Q: The target is an acylphosphatase from Oscillospiraceae, with this sequence: MEKVRRHIIFYGYVQGVGFRWKALHTARRFGISGWVRNLDDGSVEMEAEGLSGDIEDLIAAMENHSWGSVERISSEDIPLHGDYEFEVR

The starting binder is a nanobody: ELQLVESGGGLVQAGGSLTVSCAASGDVSSIVSMGWSRQAPGKERELVAEIFSTGRINYADTVKGRFTISRDNAKNTLYLQMNSLKPEDTAMYYCAAFTVTRTRGYYFHWGQGTQVTVSG

Here is the predicted structure of the unmutated complex.
């Protein structure tokens, strides 16, 4: 597994339900750096940096939280930033 | 196409044990994670346990120390061993898999469920 950084958007009923706090907790457990924030359209935006398998696990963990809350996920690789921590913005 | 079939549910006394199984077939190579969710009457579905292809395991706080998730990769079968069962564990138990493919992207699959009833 190689180190990557991904820009991810989660669409659905994802705000006001503890989604960003779950992302923070999970990312820290998996050793993933980056950040998560709410967007004005009701979606949640994330940048995640770490091993690609760990980031796939993080995405799966966010979906497995509740049935039907996440409707669609977009994901795209972006340049590494070299972050050390994961934060809620 | 991925198929998930649960089995092993039933009636058990409080304090007892039960193991439920989920056989996966078809496009099993696309699975990123598998897990168990449950839904009791009048309640929302909740995640019980999940296991990732990297080997990570996660449990809901309500079942930690009592339930054990495992996967037999040779048989493509997911298990949930449930010990020290309580009436509150009564629910329909669903096997789930999260997959990713180039053509469909991220996609979530559910089985039909198996009923676990804890009396007592």
């Amino acid at each position: 597994m190689e180190k990557v950084r991904r820009h991810i958007i989660f669409y659905g009923y994802v705000q006001g339900v503890g989604f960003r706090w779950k992302a923070l907790h999970t990312a820290r457990r998996f050793g993933i750096s980056g950040w998560v924030r709410n967007l004005d359209d009701g979606s949640v935006e994330m940048e995640a940096e770490g091993l690609s398998g760990d980031i796939e696990d993080l995405i799966a963990a966010m979906e497995n939280h509740s049935w039907g809350s996440v409707e669609r996920i977009s994901s795209e690789d972006i340049p590494l930033h070299g972050d050390y921590e994961f934060e809620v913005r | 196409e991925l198929q998930l079939v649960e089995s092993g549910g039933g009636l058990v006394q409080a304090g007892g044990s039960l193991t439920v199984s989920c056989a996966a077939s078809g496009d099993v190579s696309s699975i990123v994670s598998m897990g168990w969710s449950r839904q009791a009457p009048g309640k929302e579905r909740e995640l019980v346990a999940e296991i990732f292809s990297t080997g990570r395991i996660n449990y809901a706080d309500t079942v930690k120390g009592r339930f054990t998730i495992s996967r037999d990769n040779a048989k493509n079968t997911l298990y949930l061993q449930m010990n020290s069962l309580k009436p509150e564990d009564t629910a329909m138990y669903y096997c789930a898999a999260f997959t990713v493919t180039r053509t469909r992207g991220y996609y979530f699959h559910w089985g039909q469920g198996t009923q676990v009833t804890v009396s007592g």

Where do they meet?

A: All structures and outcomes here are model predictions, with no experimental measurement behind them. Numbering runs sequentially along each chain, without an antibody scheme.

The site centres on a target helix that mixes acidic D54, E56, D57 and E63 with nonpolar I59, A60 and A61 and polar N64. Target F30, W67 and the strand residue I73 lie nearby. The binder covers this surface with CDR2 and CDR3, helped by CDR1 and some framework residues.

Q: What is the predicted binding consequence of Y106V, in the binder's CDR3?

A: Decline, and a large one. Binder Y106 lies against target E56, I59 and I73 and hydrogen-bonds to E56. Valine is much shorter and has no hydroxyl, so it probably cannot do either job well. That is an inference, since the variant cannot be placed reliably on the target.

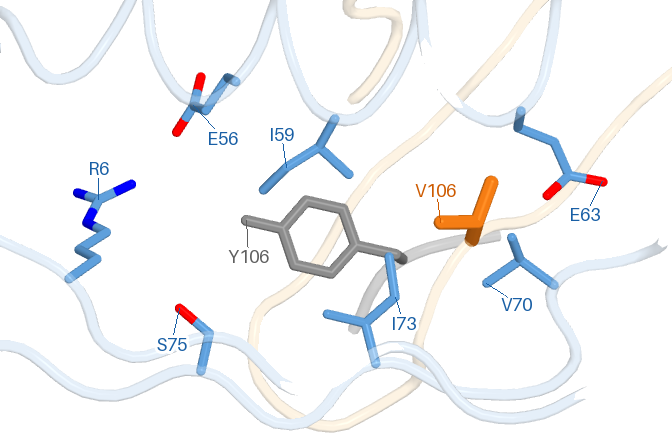
Y106V near target E56, I59 and I73, with the old side chain gray, the new one orange and target residues blue. In every panel, a dashed line is a polar contact in that particular model; the description keeps to bonds found in a majority of the models.

Q: Will Y106R let the binder engage the target more strongly?

A: No, it is predicted to bind less strongly than the start. Arginine could in principle pair with target E56, but no dependable arrangement emerges to support that. Its flexible, charged side chain may cover target I59 and I73 less well than a ring.

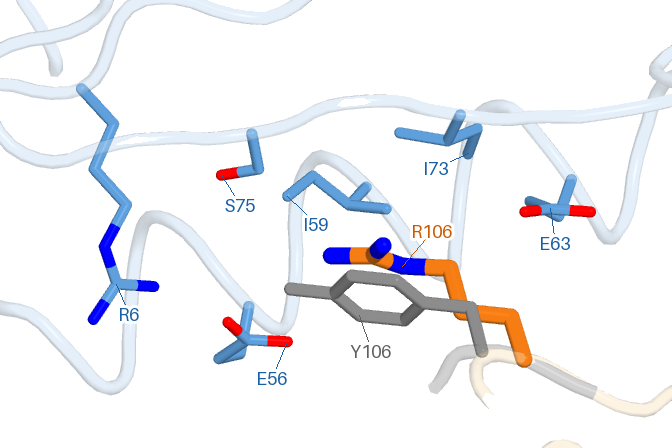
Y106R with target R6, E56, I59, E63, I73 and S75.

Q: Does N58K, in CDR2, lose or gain affinity relative to the start?

A: It loses a great deal of predicted affinity. Binder N58 only grazes target R29, so lost contacts hardly explain the drop. Lysine may bring a positive charge too near that arginine, but the variant's position is too uncertain to tell.

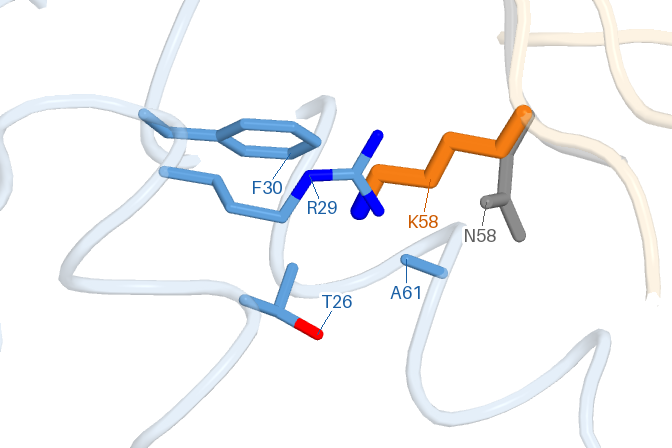
N58K laid onto the earlier design's pose, beside target T26, R29, F30 and A61.

Q: Weaker or stronger: the binder with Y106K?

A: Weaker, by prediction, and without a settled binding geometry. As with arginine, a charge opposite to target E56 does not make up for tyrosine's hydrogen bond and broad nonpolar face. Both long side chains do fare better than valine, which suggests that reach counts for something.

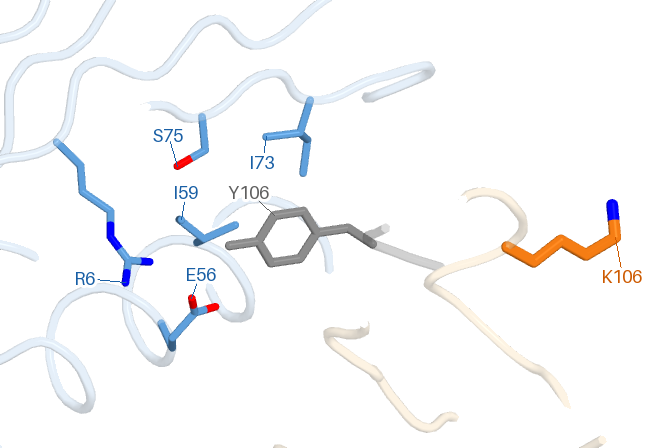
Y106K overlaid on the earlier design's pose, among target R6, E56, I59, I73 and S75.

Q: Describe the change in predicted affinity from R56T, in CDR2.

A: It falls steeply, so the start remains the current lead. Binder R56 rests against target F30 and forms salt bridges with target D54 and D57. The variant has no trustworthy placement, but a short, neutral threonine cannot supply those charge pairs.

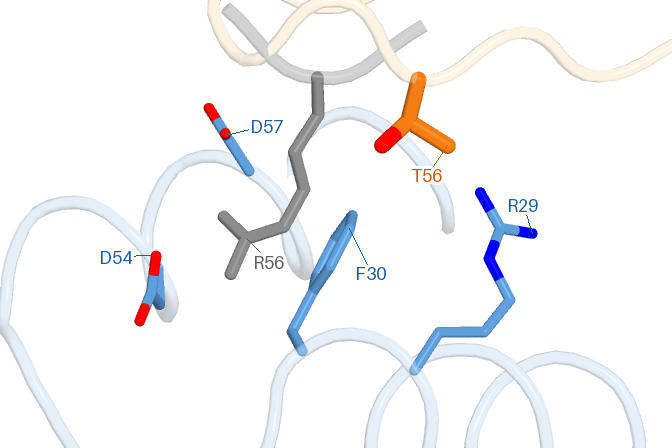
R56T with target R29, F30, D54 and D57.

Q: How does G105I, in CDR3, change affinity for the target?

A: It is expected to raise it, and this variant becomes the current lead. Neither glycine nor isoleucine holds a steady target contact here. The difference appears next door, where binder R104 gains a salt bridge to target D77, while also approaching the like-charged target R6. Replacing a flexible glycine may restrict the loop to a shape that presents R104 to the target.

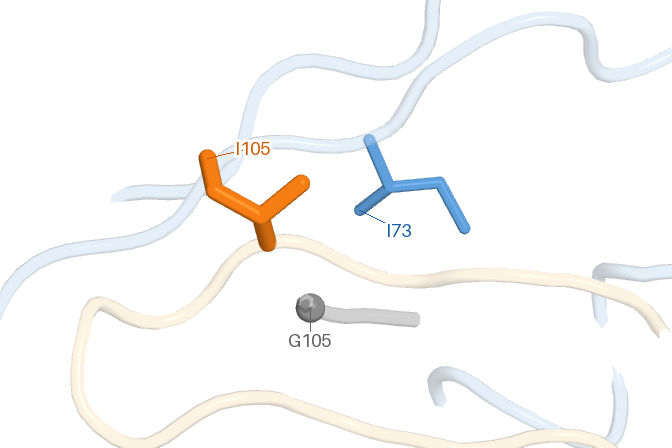
G105I with target I73.

Q: With G105I carried forward, what verdict describes the predicted effect of R104T on binding?

A: Decline. Binder R104 lies against target S75 and pairs with D77, whereas threonine only brushes target I73 and S75. The substitution removes a positive charge near target R6, but that relief apparently does not repay the lost salt bridge and packing.

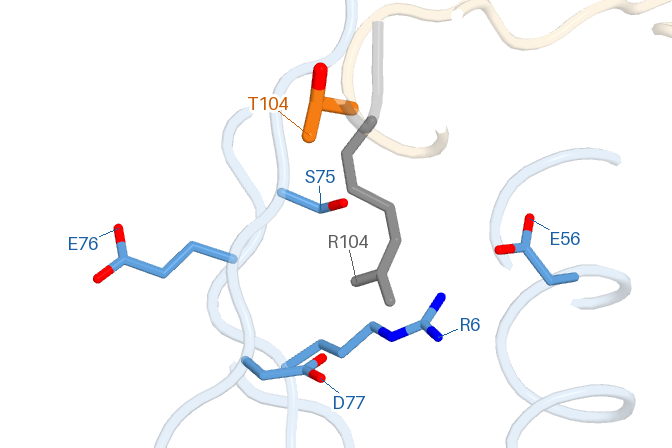
R104T with target R6, E56, S75, E76 and D77.

Q: Will Y106F make the binder hold the target more strongly?

A: No, less strongly in the model. Phenylalanine keeps the contacts with target I59 and I73, but loses both the hydrogen bond and the packing with E56. Because only the hydroxyl is removed, this round suggests that it contributes something the ring alone cannot.

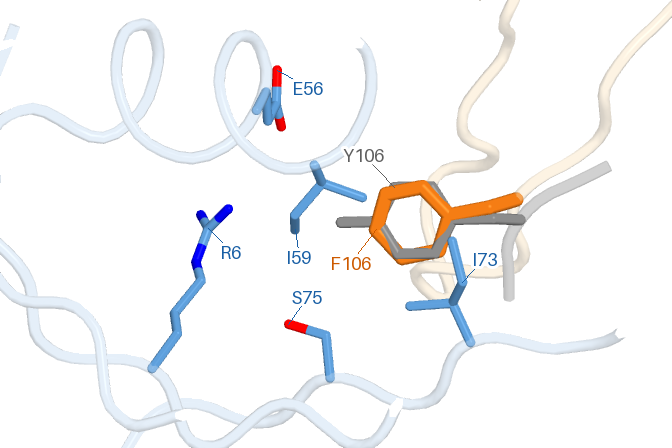
Y106F with target R6, E56, I59, I73 and S75.

Q: Does R56V lose or gain affinity against the current lead?

A: It is predicted to lose heavily. Valine still touches target F30, but the salt bridges to target D54 and D57 vanish, and binder Y106 loses its packing against target E56. New hydrogen bonds to target R29, from binder N58 and through a backbone contact at binder I57, do not compensate. Nonpolar contact alone seems insufficient beside these acids.

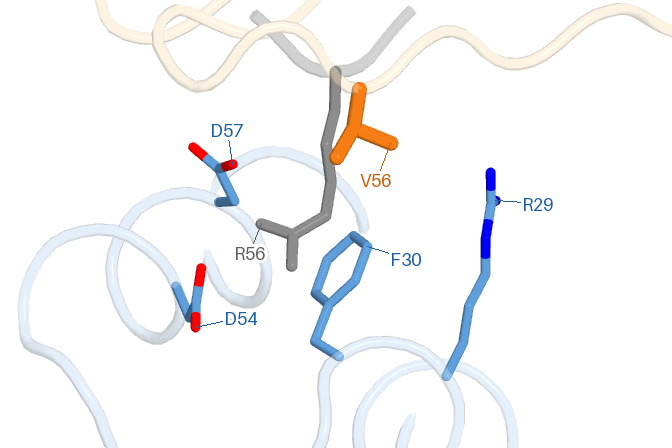
R56V with target R29, F30, D54 and D57.

Q: Is the binder weaker or stronger with R56F?

A: Much weaker, as computed. A ring might suit target F30, but it leaves target D54 and D57 without their positive partner, and no reliable complex emerges. With small polar, small nonpolar and aromatic replacements all faring badly, arginine's charge and reach are the likely requirements.

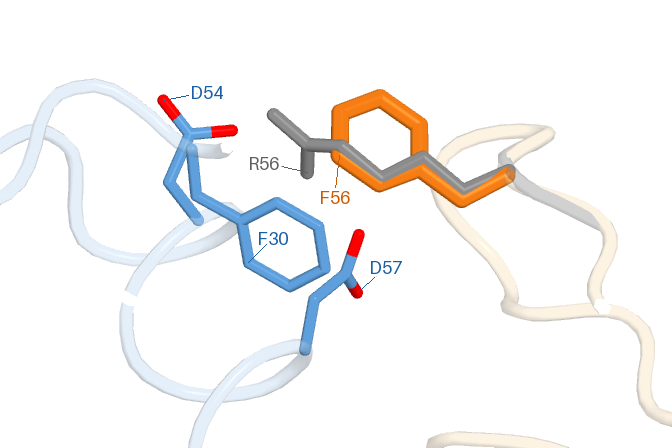
R56F laid onto the earlier design's pose, beside target F30, D54 and D57.

Q: What happens to predicted affinity with Y106G?

A: It falls sharply. Glycine removes the entire side chain that spans target E56, I59 and I73, and may also loosen CDR3. How this variant would sit is unclear, but the result agrees with valine: the smallest replacements cost the most.

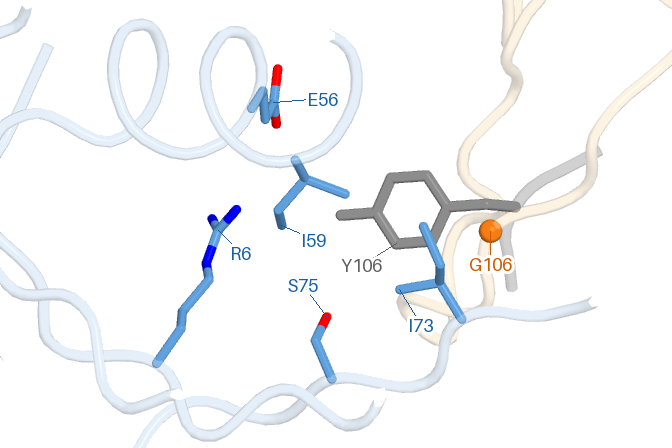
Y106G with target R6, E56, I59, I73 and S75.

Q: How does F52H, in CDR2, change affinity?

A: The prediction is that it lowers it greatly. Binder F52 covers target D57, A60 and A61, where the small alanines leave room for a ring against the helix. Histidine is smaller and more polar, so it plausibly suits that patch poorly, though its own contacts cannot be assigned with confidence.

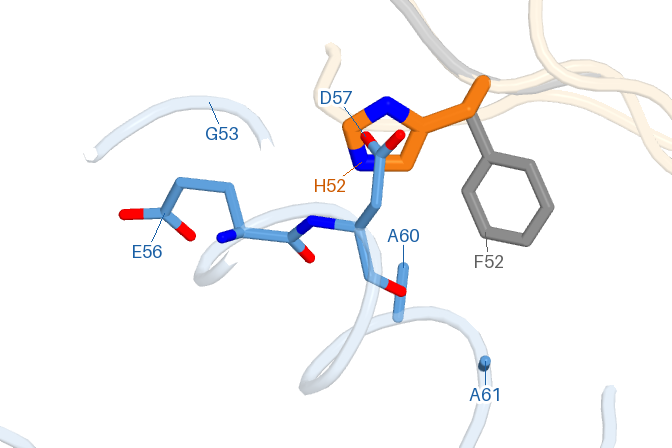
F52H overlaid on the earlier design's pose, with target G53, E56, D57, A60 and A61.

Q: Give a verdict on the predicted binding consequence of F108K, in CDR3.

A: Improvement. In the current lead, binder F108 simply leans against target E63, a nonpolar ring beside an acid. Lysine forms a salt bridge with E63 and a hydrogen bond to target N64, and binder framework residue L47 regains contact with N64. This polar end of the helix appears to prefer a charged partner. F108K joins G105I in the current lead.

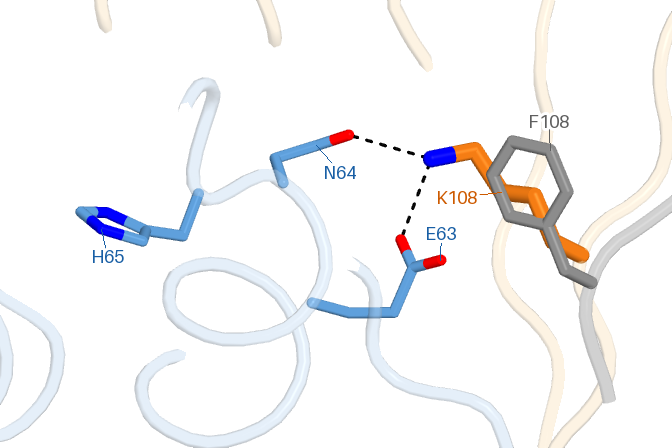
F108K with target E63, N64 and H65.

Q: Will V100P, also in CDR3, let the binder engage more strongly?

A: No, the modelled binding is weaker. Valine only skims target E56, and proline makes no lasting contact. Elsewhere, binder R104 and Y106 gain backbone hydrogen bonds to target S75 and I73 respectively, while R104 loses its packing against target R6. These contacts do not explain the decline; proline's rigid backbone may strain the loop.

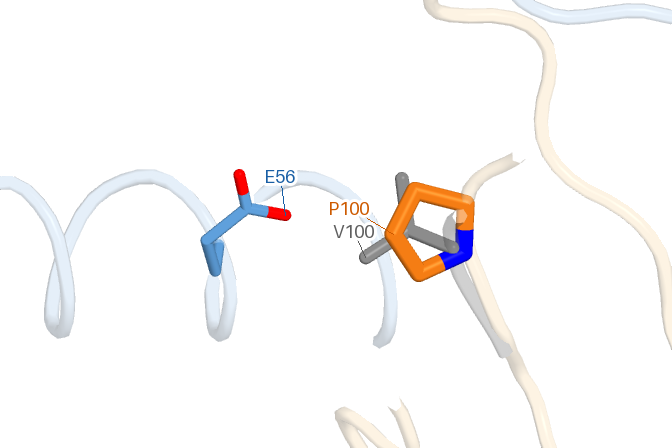
V100P with target E56.

Q: Does F98K, in the same loop, lose or gain affinity?

A: Neither: predicted affinity is about the same, and the substitution is not kept. Binder F98 contacts target I59, A60, E63 and I73. Lysine retains A60 and E63 and hydrogen-bonds to the A60 backbone. Binder Y106 also picks up target S75, but binder K108 loses its salt bridge to E63, so gains and losses may cancel.

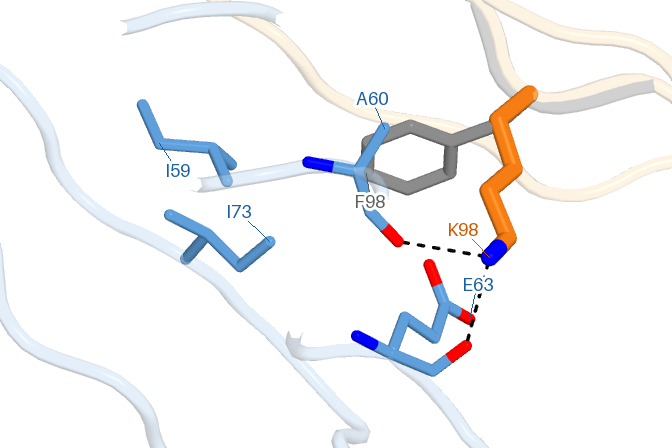
F98K with target I59, A60, E63 and I73.

Q: Weaker or stronger with I105E?

A: Neither, in the prediction, so isoleucine stays. Neither side chain makes a persistent target contact. That such different residues perform alike suggests the gain over glycine has more to do with backbone shape than with a nonpolar side chain.

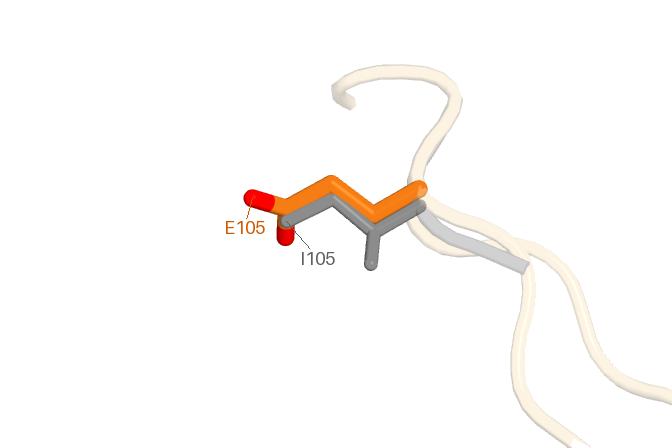
I105E, with no target residue close enough to be drawn.

Q: Describe the change in predicted affinity from F98L.

A: It rises, and F98L enters the current lead. Leucine keeps target A60 and E63 but gives up I59 and I73. Binder R104 and Y106 gain backbone-to-backbone hydrogen bonds with target S75 and I73, while packing is lost between binder V32 and target E56, and between R104 and target R6.

A smaller nonpolar residue may let CDR3 settle along the target strand. The same backbone bonds appear with V100P, however, so they do not guarantee a gain.

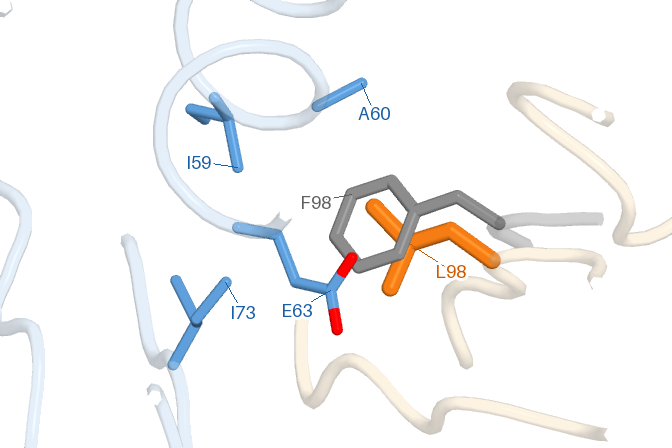
F98L with target I59, A60, E63 and I73.

Q: How does I105F change affinity?

A: It is expected to lower it. In the current lead, binder I105 now touches target S74, and phenylalanine does too. Binder R104 regains packing against target R6, and binder L47 loses target N64. The bulky ring may shift how the binder sits, but its direct contact offers no explanation.

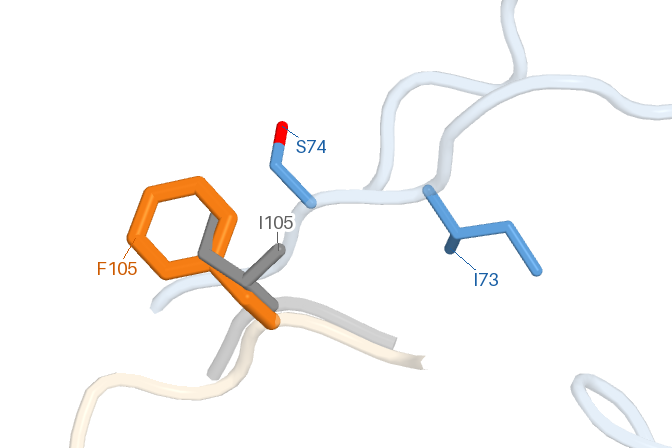
I105F with target I73 and S74.

Q: Which design comes out best overall?

A: The one carrying F98L/G105I/F108K. Its predicted binding is far better than the start's, with moderate confidence in the modelled interface. Its sequence is: ELQLVESGGGLVQAGGSLTVSCAASGDVSSIVSMGWSRQAPGKERELVAEIFSTGRINYADTVKGRFTISRDNAKNTLYLQMNSLKPEDTAMYYCAALTVTRTRIYYKHWGQGTQVTVSG

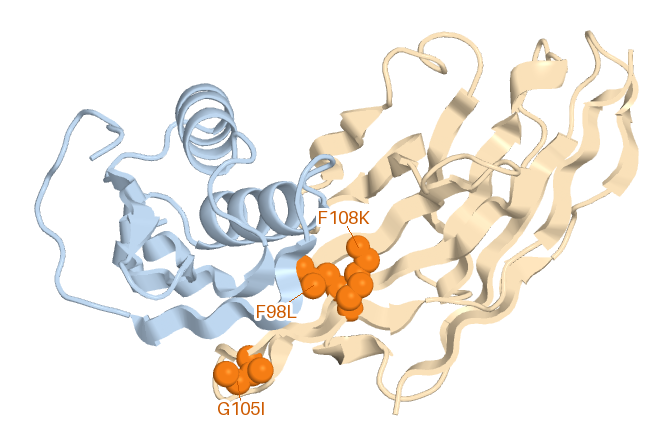
The whole final complex, with the target pale blue, the binder pale orange and the F98L/G105I/F108K side chains as orange spheres.

Q: What does this target want from a binder?

A: The predictions favor long, positive side chains at particular acids: binder R56 at target D54 and D57, binder R104 at target D77, and binder K108 at target E63. They favor rings over the nonpolar patches, with binder F52 on target A60 and A61, and binder Y106 on target I59 and I73, its hydroxyl reaching target E56. Within the binder's CDR3, leucine does best of the residues tried at 98, while isoleucine or glutamate at 105 appears preferable to glycine.

They disfavor neutral replacements at binder 56, threonine at 104, histidine at 52, lysine at 58, proline at 100 and phenylalanine at 105. Every replacement tried for binder Y106 also does worse, including the positive ones, so even on this acidic surface added charge is predicted to help only where it fits the local contacts.